The binder covers a mostly helical patch of N-acylglucosamine-6-phosphate 2-epimerase from Bacillales, where a phenylalanine lies among acidic side chains, with lysines nearby at the chain's end. The binder is a nanobody, numbered sequentially rather than by an antibody scheme. All structures and binding outcomes here are computed, not measured.

Target: METTLNKMLLCEKMSIIASLPENRIDLAQAAIDAGVDGLKFHINVSHRASGNEFKDVAYYLEMFGEVRRKFSGPIGLVIGDEIEKVLGTNTKQLKELGFNYYSLYAKDIGSKMLLQNDLERTVAVNDKFCIEKVRMIESFNIQAVELSIVKKEDYGSPLNFEDLITYKSYRDNTKLPLIVPSQKNLVPDDMVILQEIGINAVMLGAVTIGSTVESIFEKISRFTKK

Starting binder: QVQLVESGGGLVQAGGSLRLSCAASGFTIRDYFTHWYRQAPGKEREWVAAIVANTDRTHYADSVKGRFTISRDNAKNTVYLQMNSLKPEDTAVYYCNVPILVSGGNVADYWGQGTQVTVSS

This is the structural model for those sequences.
Amino acid sequence: METTLNKMLLCEKMSIIASLPENRIDLAQAAIDAGVDGLKFHINVSHRASGNEFKDVAYYLEMFGEVRRKFSGPIGLVIGDEIEKVLGTNTKQLKELGFNYYSLYAKDIGSKMLLQNDLERTVAVNDKFCIEKVRMIESFNIQAVELSIVKKEDYGSPLNFEDLITYKSYRDNTKLPLIVPSQKNLVPDDMVILQEIGINAVMLGAVTIGSTVESIFEKISRFTKK
Amino acid sequence: QVQLVESGGGLVQAGGSLRLSCAASGFTIRDYFTHWYRQAPGKEREWVAAIVANTDRTHYADSVKGRFTISRDNAKNTVYLQMNSLKPEDTAVYYCNVPILVSGGNVADYWGQGTQVTVSS
Repeated sequence: METTLNKMLLCEKMSIIASLPENRIDLAQAAIDAGVDGLKFHINVSHRASGNEFKDVAYYLEMFGEVRRKFSGPIGLVIGDEIEKVLGTNTKQLKELGFNYYSLYAKDIGSKMLLQNDLERTVAVNDKFCIEKVRMIESFNIQAVELSIVKKEDYGSPLNFEDLITYKSYRDNTKLPLIVPSQKNLVPDDMVILQEIGINAVMLGAVTIGSTVESIFEKISRFTKK
Repeated sequence: QVQLVESGGGLVQAGGSLRLSCAASGFTIRDYFTHWYRQAPGKEREWVAAIVANTDRTHYADSVKGRFTISRDNAKNTVYLQMNSLKPEDTAVYYCNVPILVSGGNVADYWGQGTQVTVSS
């Protein structure tokens, strides 16, 4: 029985989630071998930074099935990058495929989707999100907030005090678990201060772990201390 | 007491081969990840290869993939790095590294003292 997102995030230890830049079994295996607590994949997304195109779930059924068999932690899925691509999503089918939660920006979650409870949910907020509204998310069945608040021009730069102030402001404005994605180029030493300000998980993506089997394994191992 | 001892380094001509050993004592090496790193003079320490705890799965830096093979002999409590088709760029001190979970939830990094590999052109 795999661990749910909520169970993972309530653990005292800060969780490490790999957000994979391509839906490939070899990349997933590298992250699993490196000891991640969770995985996140993408469908129906055109990544602006990488240029990668993620197709519909039907293209990846065998790969996702194999990952579910190999991995006991929560598996998340970005199901689209705009609301038009996510409307009509069959969340029951996604649960049957082995996904535990989906992840979307607030603007992309259709109201009807909030009535479907087959999967857990995370909500991503961007740099333009009004922080005063984050507390309102607590009134919905949302398990965590992803703090995607770094401006595009600052991607890949070192974590700095301005970032920490912003993350801390979110911590102080909601009781929900907080996930920090690696929009900044995170290093293992950053985990100490992120844990101290109350972050529940980091989500390591290509900015920090790269896009090759080698880089994914080696860099994640530094964070998991394996 | 935990100890790692590397051996097998030396001078070899380009295109040649060497086999490095990392002999472990004070713990069972199979239970932990083992990494090889290398450091050339004036350069940062560079990750080379790893063998995953309790499995035969291995990972390699792109610069050595296809030429180097990491393996483990559980009966001898030893990890090996077979280095083939050596290039002058492979010249470095090679270290084995084992991160071990110790009391209090901390990870102690154990390192050997290193073994010199010199590849002449």

At the start, binder residues F33, W47, A50, V52 and H59 surround target F217. Binder R57 and H59 make polar contacts with target D33, while CDR3 reaches target K225 and K226. Replacements always refer to the binder and are made on the best design so far.

Q: Say whether F33Q+H59G hurts or helps binding.

A: It hurts predicted binding badly. In CDR1, F33 lies against target D33, F217 and K226; in CDR2, H59 touches target A30 and F217 and hydrogen-bonds to D33. The mutant has no reliable pose, plausibly because two rings leave target F217 at once.

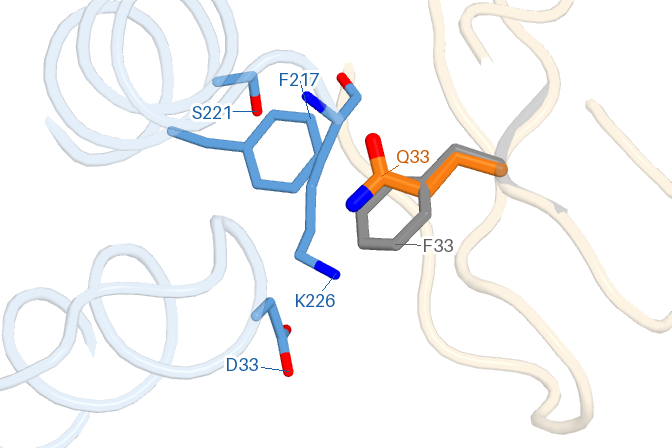
F33Q overlaid on the earlier pose, with the old side chain gray, the new one orange, and target D33, F217, S221 and K226 blue. Here and below, any dashes link polar atoms that lie close in one sampled model; some don't hold up in repeat predictions, and the text doesn't count them.

Q: Could R57S+V107Q give the binder a tighter hold?

A: No, the modelled hold is looser, and the pose uncertain. R57 in CDR2 rests on target Q29 and forms a salt bridge with D33, which serine cannot reproduce. V107 in CDR3 touches target K225, so its replacement may also contribute.

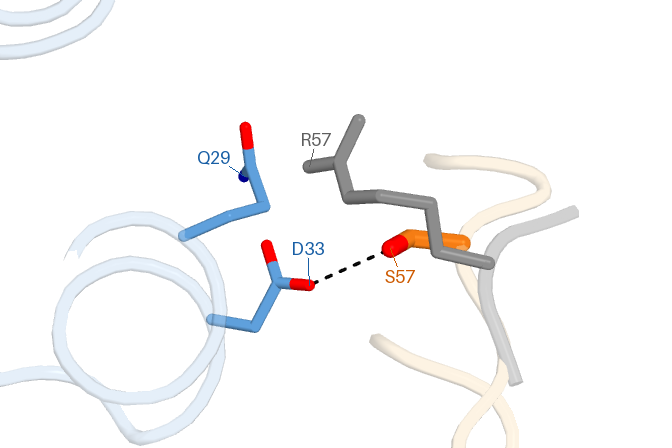
R57S beside target Q29 and D33.

Q: Is binding preserved, improved, or reduced following R57V+V107K?

A: Greatly reduced, in the prediction. Valine cannot pair with target D33, and the new lysine could repel target K225. Without a dependable pose, both explanations remain inferences.

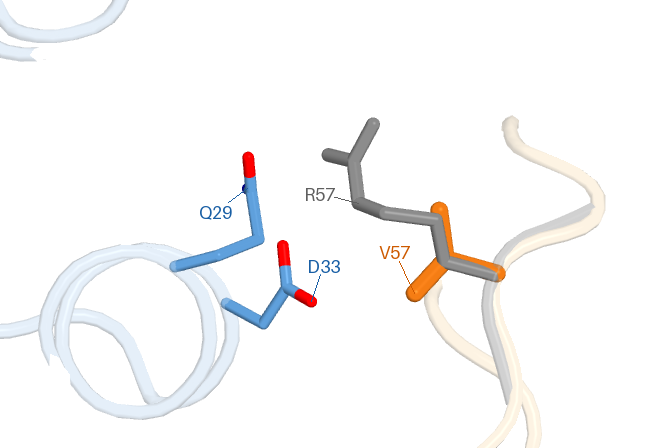
R57V overlaid on the earlier pose, near target Q29 and D33.

Q: Assess whether H59G damages binding.

A: It does; predicted binding suffers severely, and the binder cannot be placed confidently. This single replacement shows that H59 matters in its own right, probably because its ring both covers target A30 and F217 and hydrogen-bonds to D33.

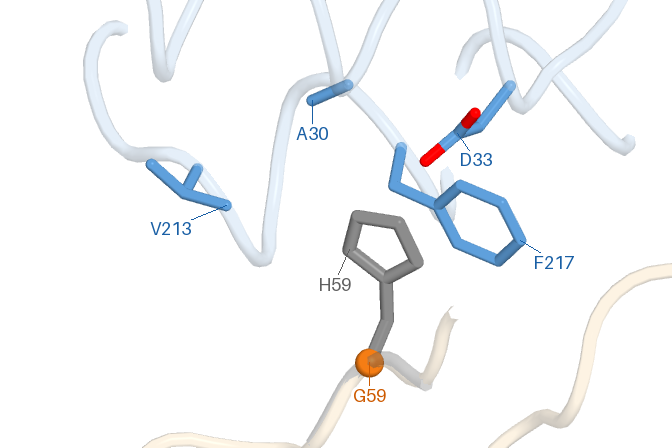
H59G overlaid on the earlier pose, near target A30, D33, V213 and F217.

Q: Briefly, please: what is the expected effect of H59I+V107Q?

A: It is expected to diminish binding sharply. Isoleucine offers bulk but no hydrogen bond to target D33, suggesting that bulk is insufficient here. However, the pose is unresolved, and V107Q also alters a contact with target K225.

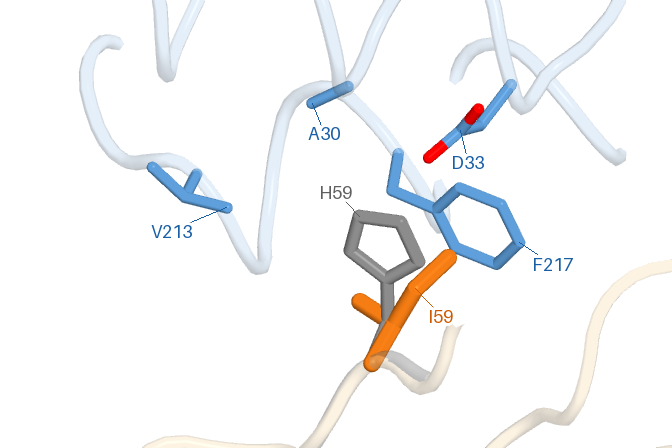
H59I overlaid on the earlier pose, near target A30, D33, V213 and F217.

Q: Is the F33L+H35D mutant worse at binding than the best design so far?

A: Yes, it is predicted to be far worse, with no settled pose. In CDR1, H35 hydrogen-bonds to the backbone of target K226. Aspartate may lose that bond, while leucine removes an aromatic neighbour of target F217; the two effects cannot be separated.

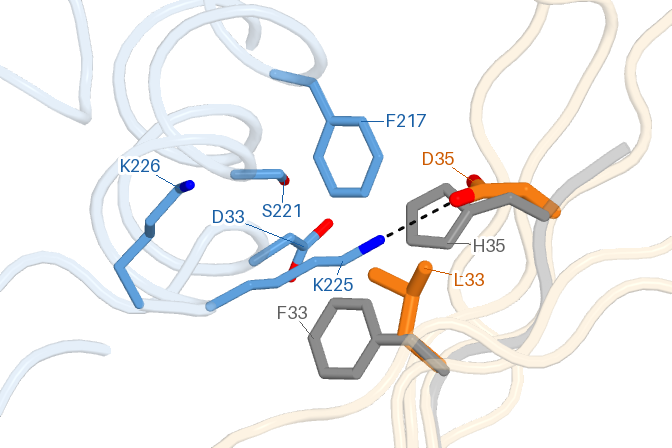
F33L+H35D with target D33, F217, S221, K225 and K226.

Q: Say whether P99Y+G105Y hurts or helps binding.

A: It hurts modelled binding. In CDR3, P99 touches target K226, while G105 has no consistent partner. Replacing proline and glycine could reshape the loop in this sequence context, but no trustworthy pose shows which change is responsible.

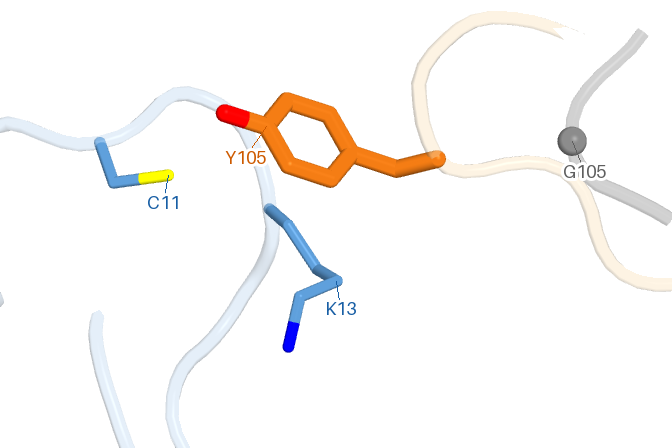
G105Y near target C11 and K13.

Q: Could V52I+N106L give the binder a tighter hold?

A: Yes, a much tighter predicted hold, and both replacements are carried forward. In CDR2, I52 touches target D33 and F217 just as valine does, perhaps filling the space better with its extra carbon. CDR3 position 106 has no steady contact before or after, so the contacts do not establish the source of the gain.

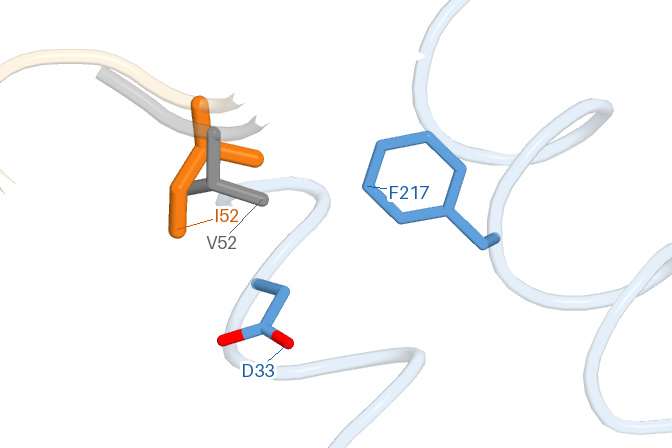
V52I beside target D33 and F217.

Q: Is binding preserved, improved, or reduced following H35L+R57Y?

A: Predicted binding is greatly reduced, and the pose is unreliable. Leucine's side chain cannot hydrogen-bond to the backbone of target K226, and tyrosine lacks the charge to pair with target D33. Either loss could account for the drop.

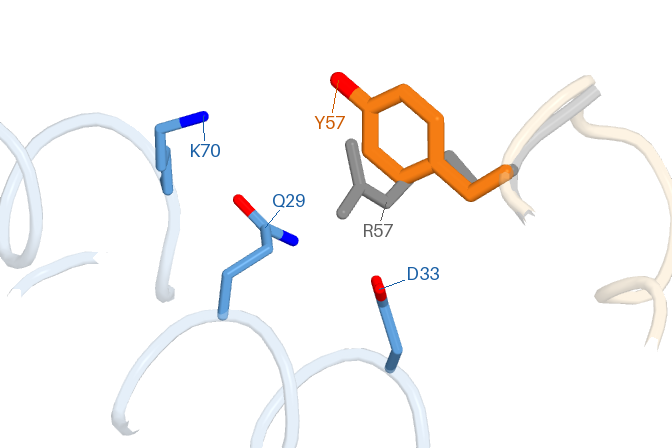
R57Y overlaid on the earlier pose, near target Q29, D33 and K70.

Q: Assess whether G105Y damages binding.

A: It doesn't; computed binding improves, and Y105 is kept. The tyrosine reaches target K13, plausibly because an aromatic ring suits lysine's long, positively charged side chain. Binder L101 also gains contacts with target K225 and K226, while binder W47 leaves target E214 and binder V107 leaves target K225. The earlier loss with P99Y+G105Y therefore seems to reflect the accompanying replacement or the older background.

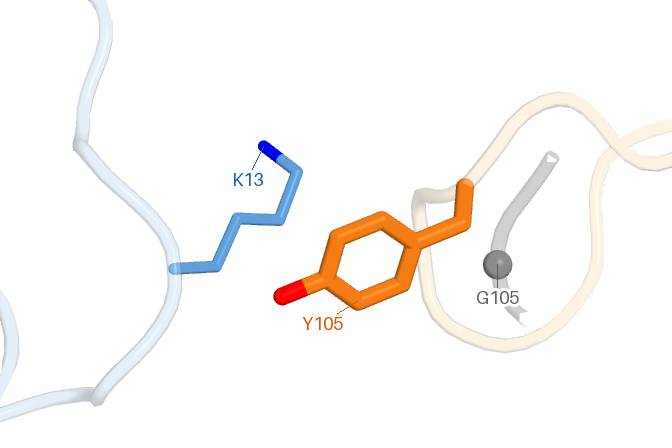
G105Y beside target K13.

Q: In short, what is the expected effect of F33Q+P99F?

A: It is expected to diminish binding greatly. Binder F33 and P99 both touch target K226, so replacing them together may unsettle that edge of the interface. No reliable pose is available to confirm this.

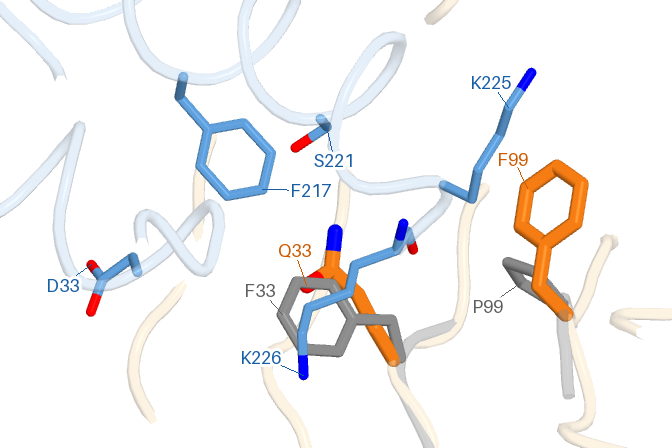
F33Q+P99F overlaid on the earlier pose, near target D33, F217, S221, K225 and K226.

Q: Is the P99F mutant worse at binding than the best design so far?

A: Yes, far worse in the model. The binder shifts, F99 finds no steady partner in place of target K226, and binder F33 loses target F217. This sequence apparently cannot accommodate the larger ring while keeping its pose.

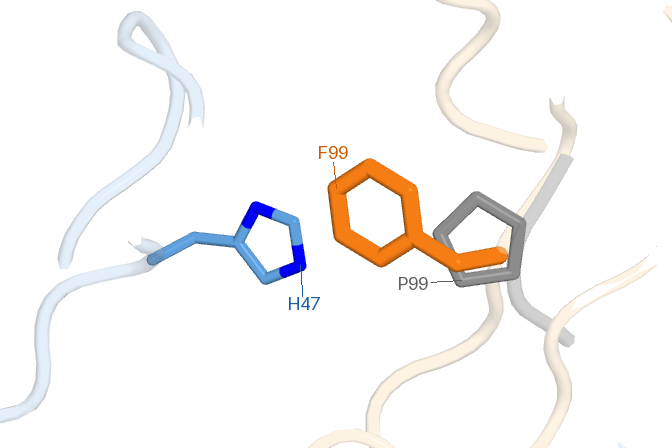
P99F near target H47, with the old binder overlaid on the new pose.

Q: Say whether R57H+P99L hurts or helps binding.

A: It hurts predicted binding severely, leaving the pose undetermined. Histidine is shorter than arginine and mostly neutral, so it probably forfeits the salt bridge to target D33. Leucine's effect beside target K226 cannot be isolated.

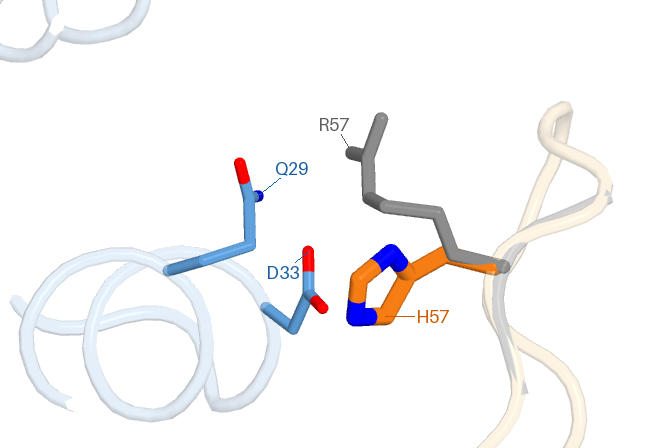
R57H overlaid on the earlier pose, near target Q29 and D33.

Q: Could F33P+Y105E give the binder a tighter hold?

A: No, the computed hold is much looser, with no convincing pose. Proline removes the ring touching target D33, F217 and K226 and may distort CDR1. Glutamate could attract target K13, but gives up the tyrosine that lies against it.

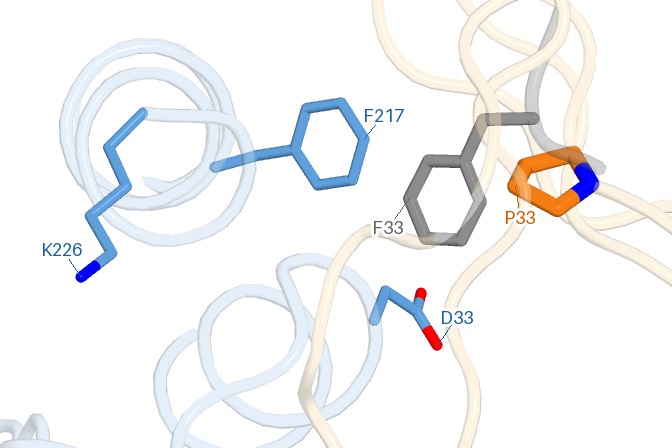
F33P with target D33, F217 and K226.

Q: Is binding preserved, improved, or reduced following A53P+P99F?

A: Improved, in the prediction, and both replacements are retained. F99 lies against target K225, whereas P99 touches K226. Binder H35 gains target F217, and binder H59 gains packing and a hydrogen bond with target E214, while binder F33 loses its target contacts.

Since P99F alone fares badly on the same background, A53P makes the difference. Neither alanine nor proline there steadily touches the target, so proline may act indirectly, by stiffening CDR2.

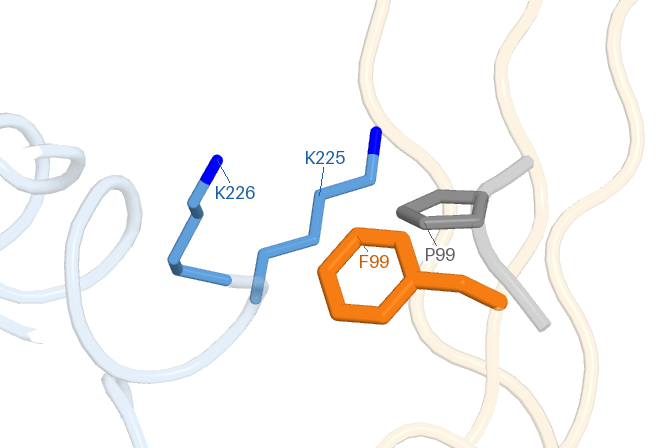
P99F beside target K225 and K226.

Q: Assess whether F99Y+V102I damages binding.

A: It doesn't; predicted binding improves, and both replacements stay. Y99 keeps the ring against target K225 and adds a hydroxyl that may suit this polar edge. CDR3 position 102 makes no steady contact as either residue, so the contacts leave the gain unexplained.

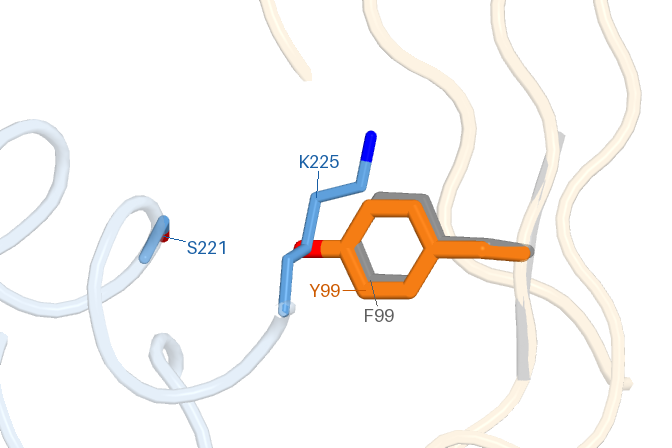
F99Y beside target S221 and K225.

The best design overall carries V52I+A53P+P99Y+V102I+G105Y+N106L. It has a confidently modelled interface and is predicted to bind far better than the start.

Final binder: QVQLVESGGGLVQAGGSLRLSCAASGFTIRDYFTHWYRQAPGKEREWVAAIIPNTDRTHYADSVKGRFTISRDNAKNTVYLQMNSLKPEDTAVYYCNVYILISGYLVADYWGQGTQVTVSS

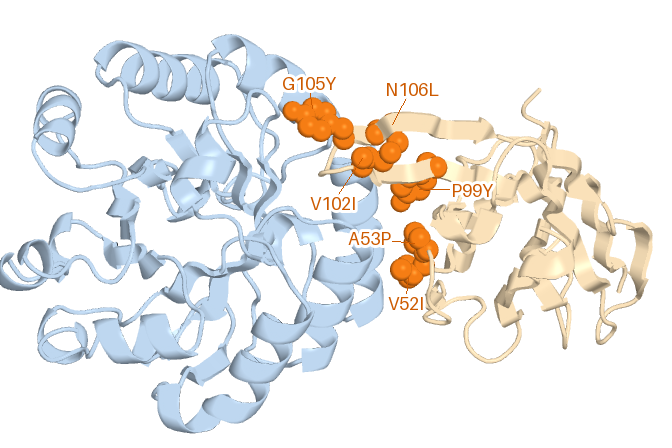
The final complex, with the target pale blue, the binder pale orange, and side chains that differ from the start as orange spheres.

Against this target, the predictions favor aromatic and nonpolar side chains around target F217, supplied by binder H35, W47, A50, I52 and H59. The neighbouring acids call for positive charges and hydrogen bonds: binder R57 pairs with target D33, binder K65 pairs with target E214, and binder H59 hydrogen-bonds to both acids.

At the lysine-rich edge, they favor rings and aliphatic side chains in CDR3, supported by polar partners. Binder Y99 and L106 lie against target K225, which also takes a hydrogen bond with binder N97 and a salt bridge with binder D109. Binder L101 meets target T224, and binder Y105 meets target K13.

The predictions argue against removing H59. Every mutant replacing binder R57, H35, F33 or V107 also fares worse, although none of these is changed alone. An aromatic ring at binder position 99 is favored only in designs that also carry P53, so avoid introducing it without that partner.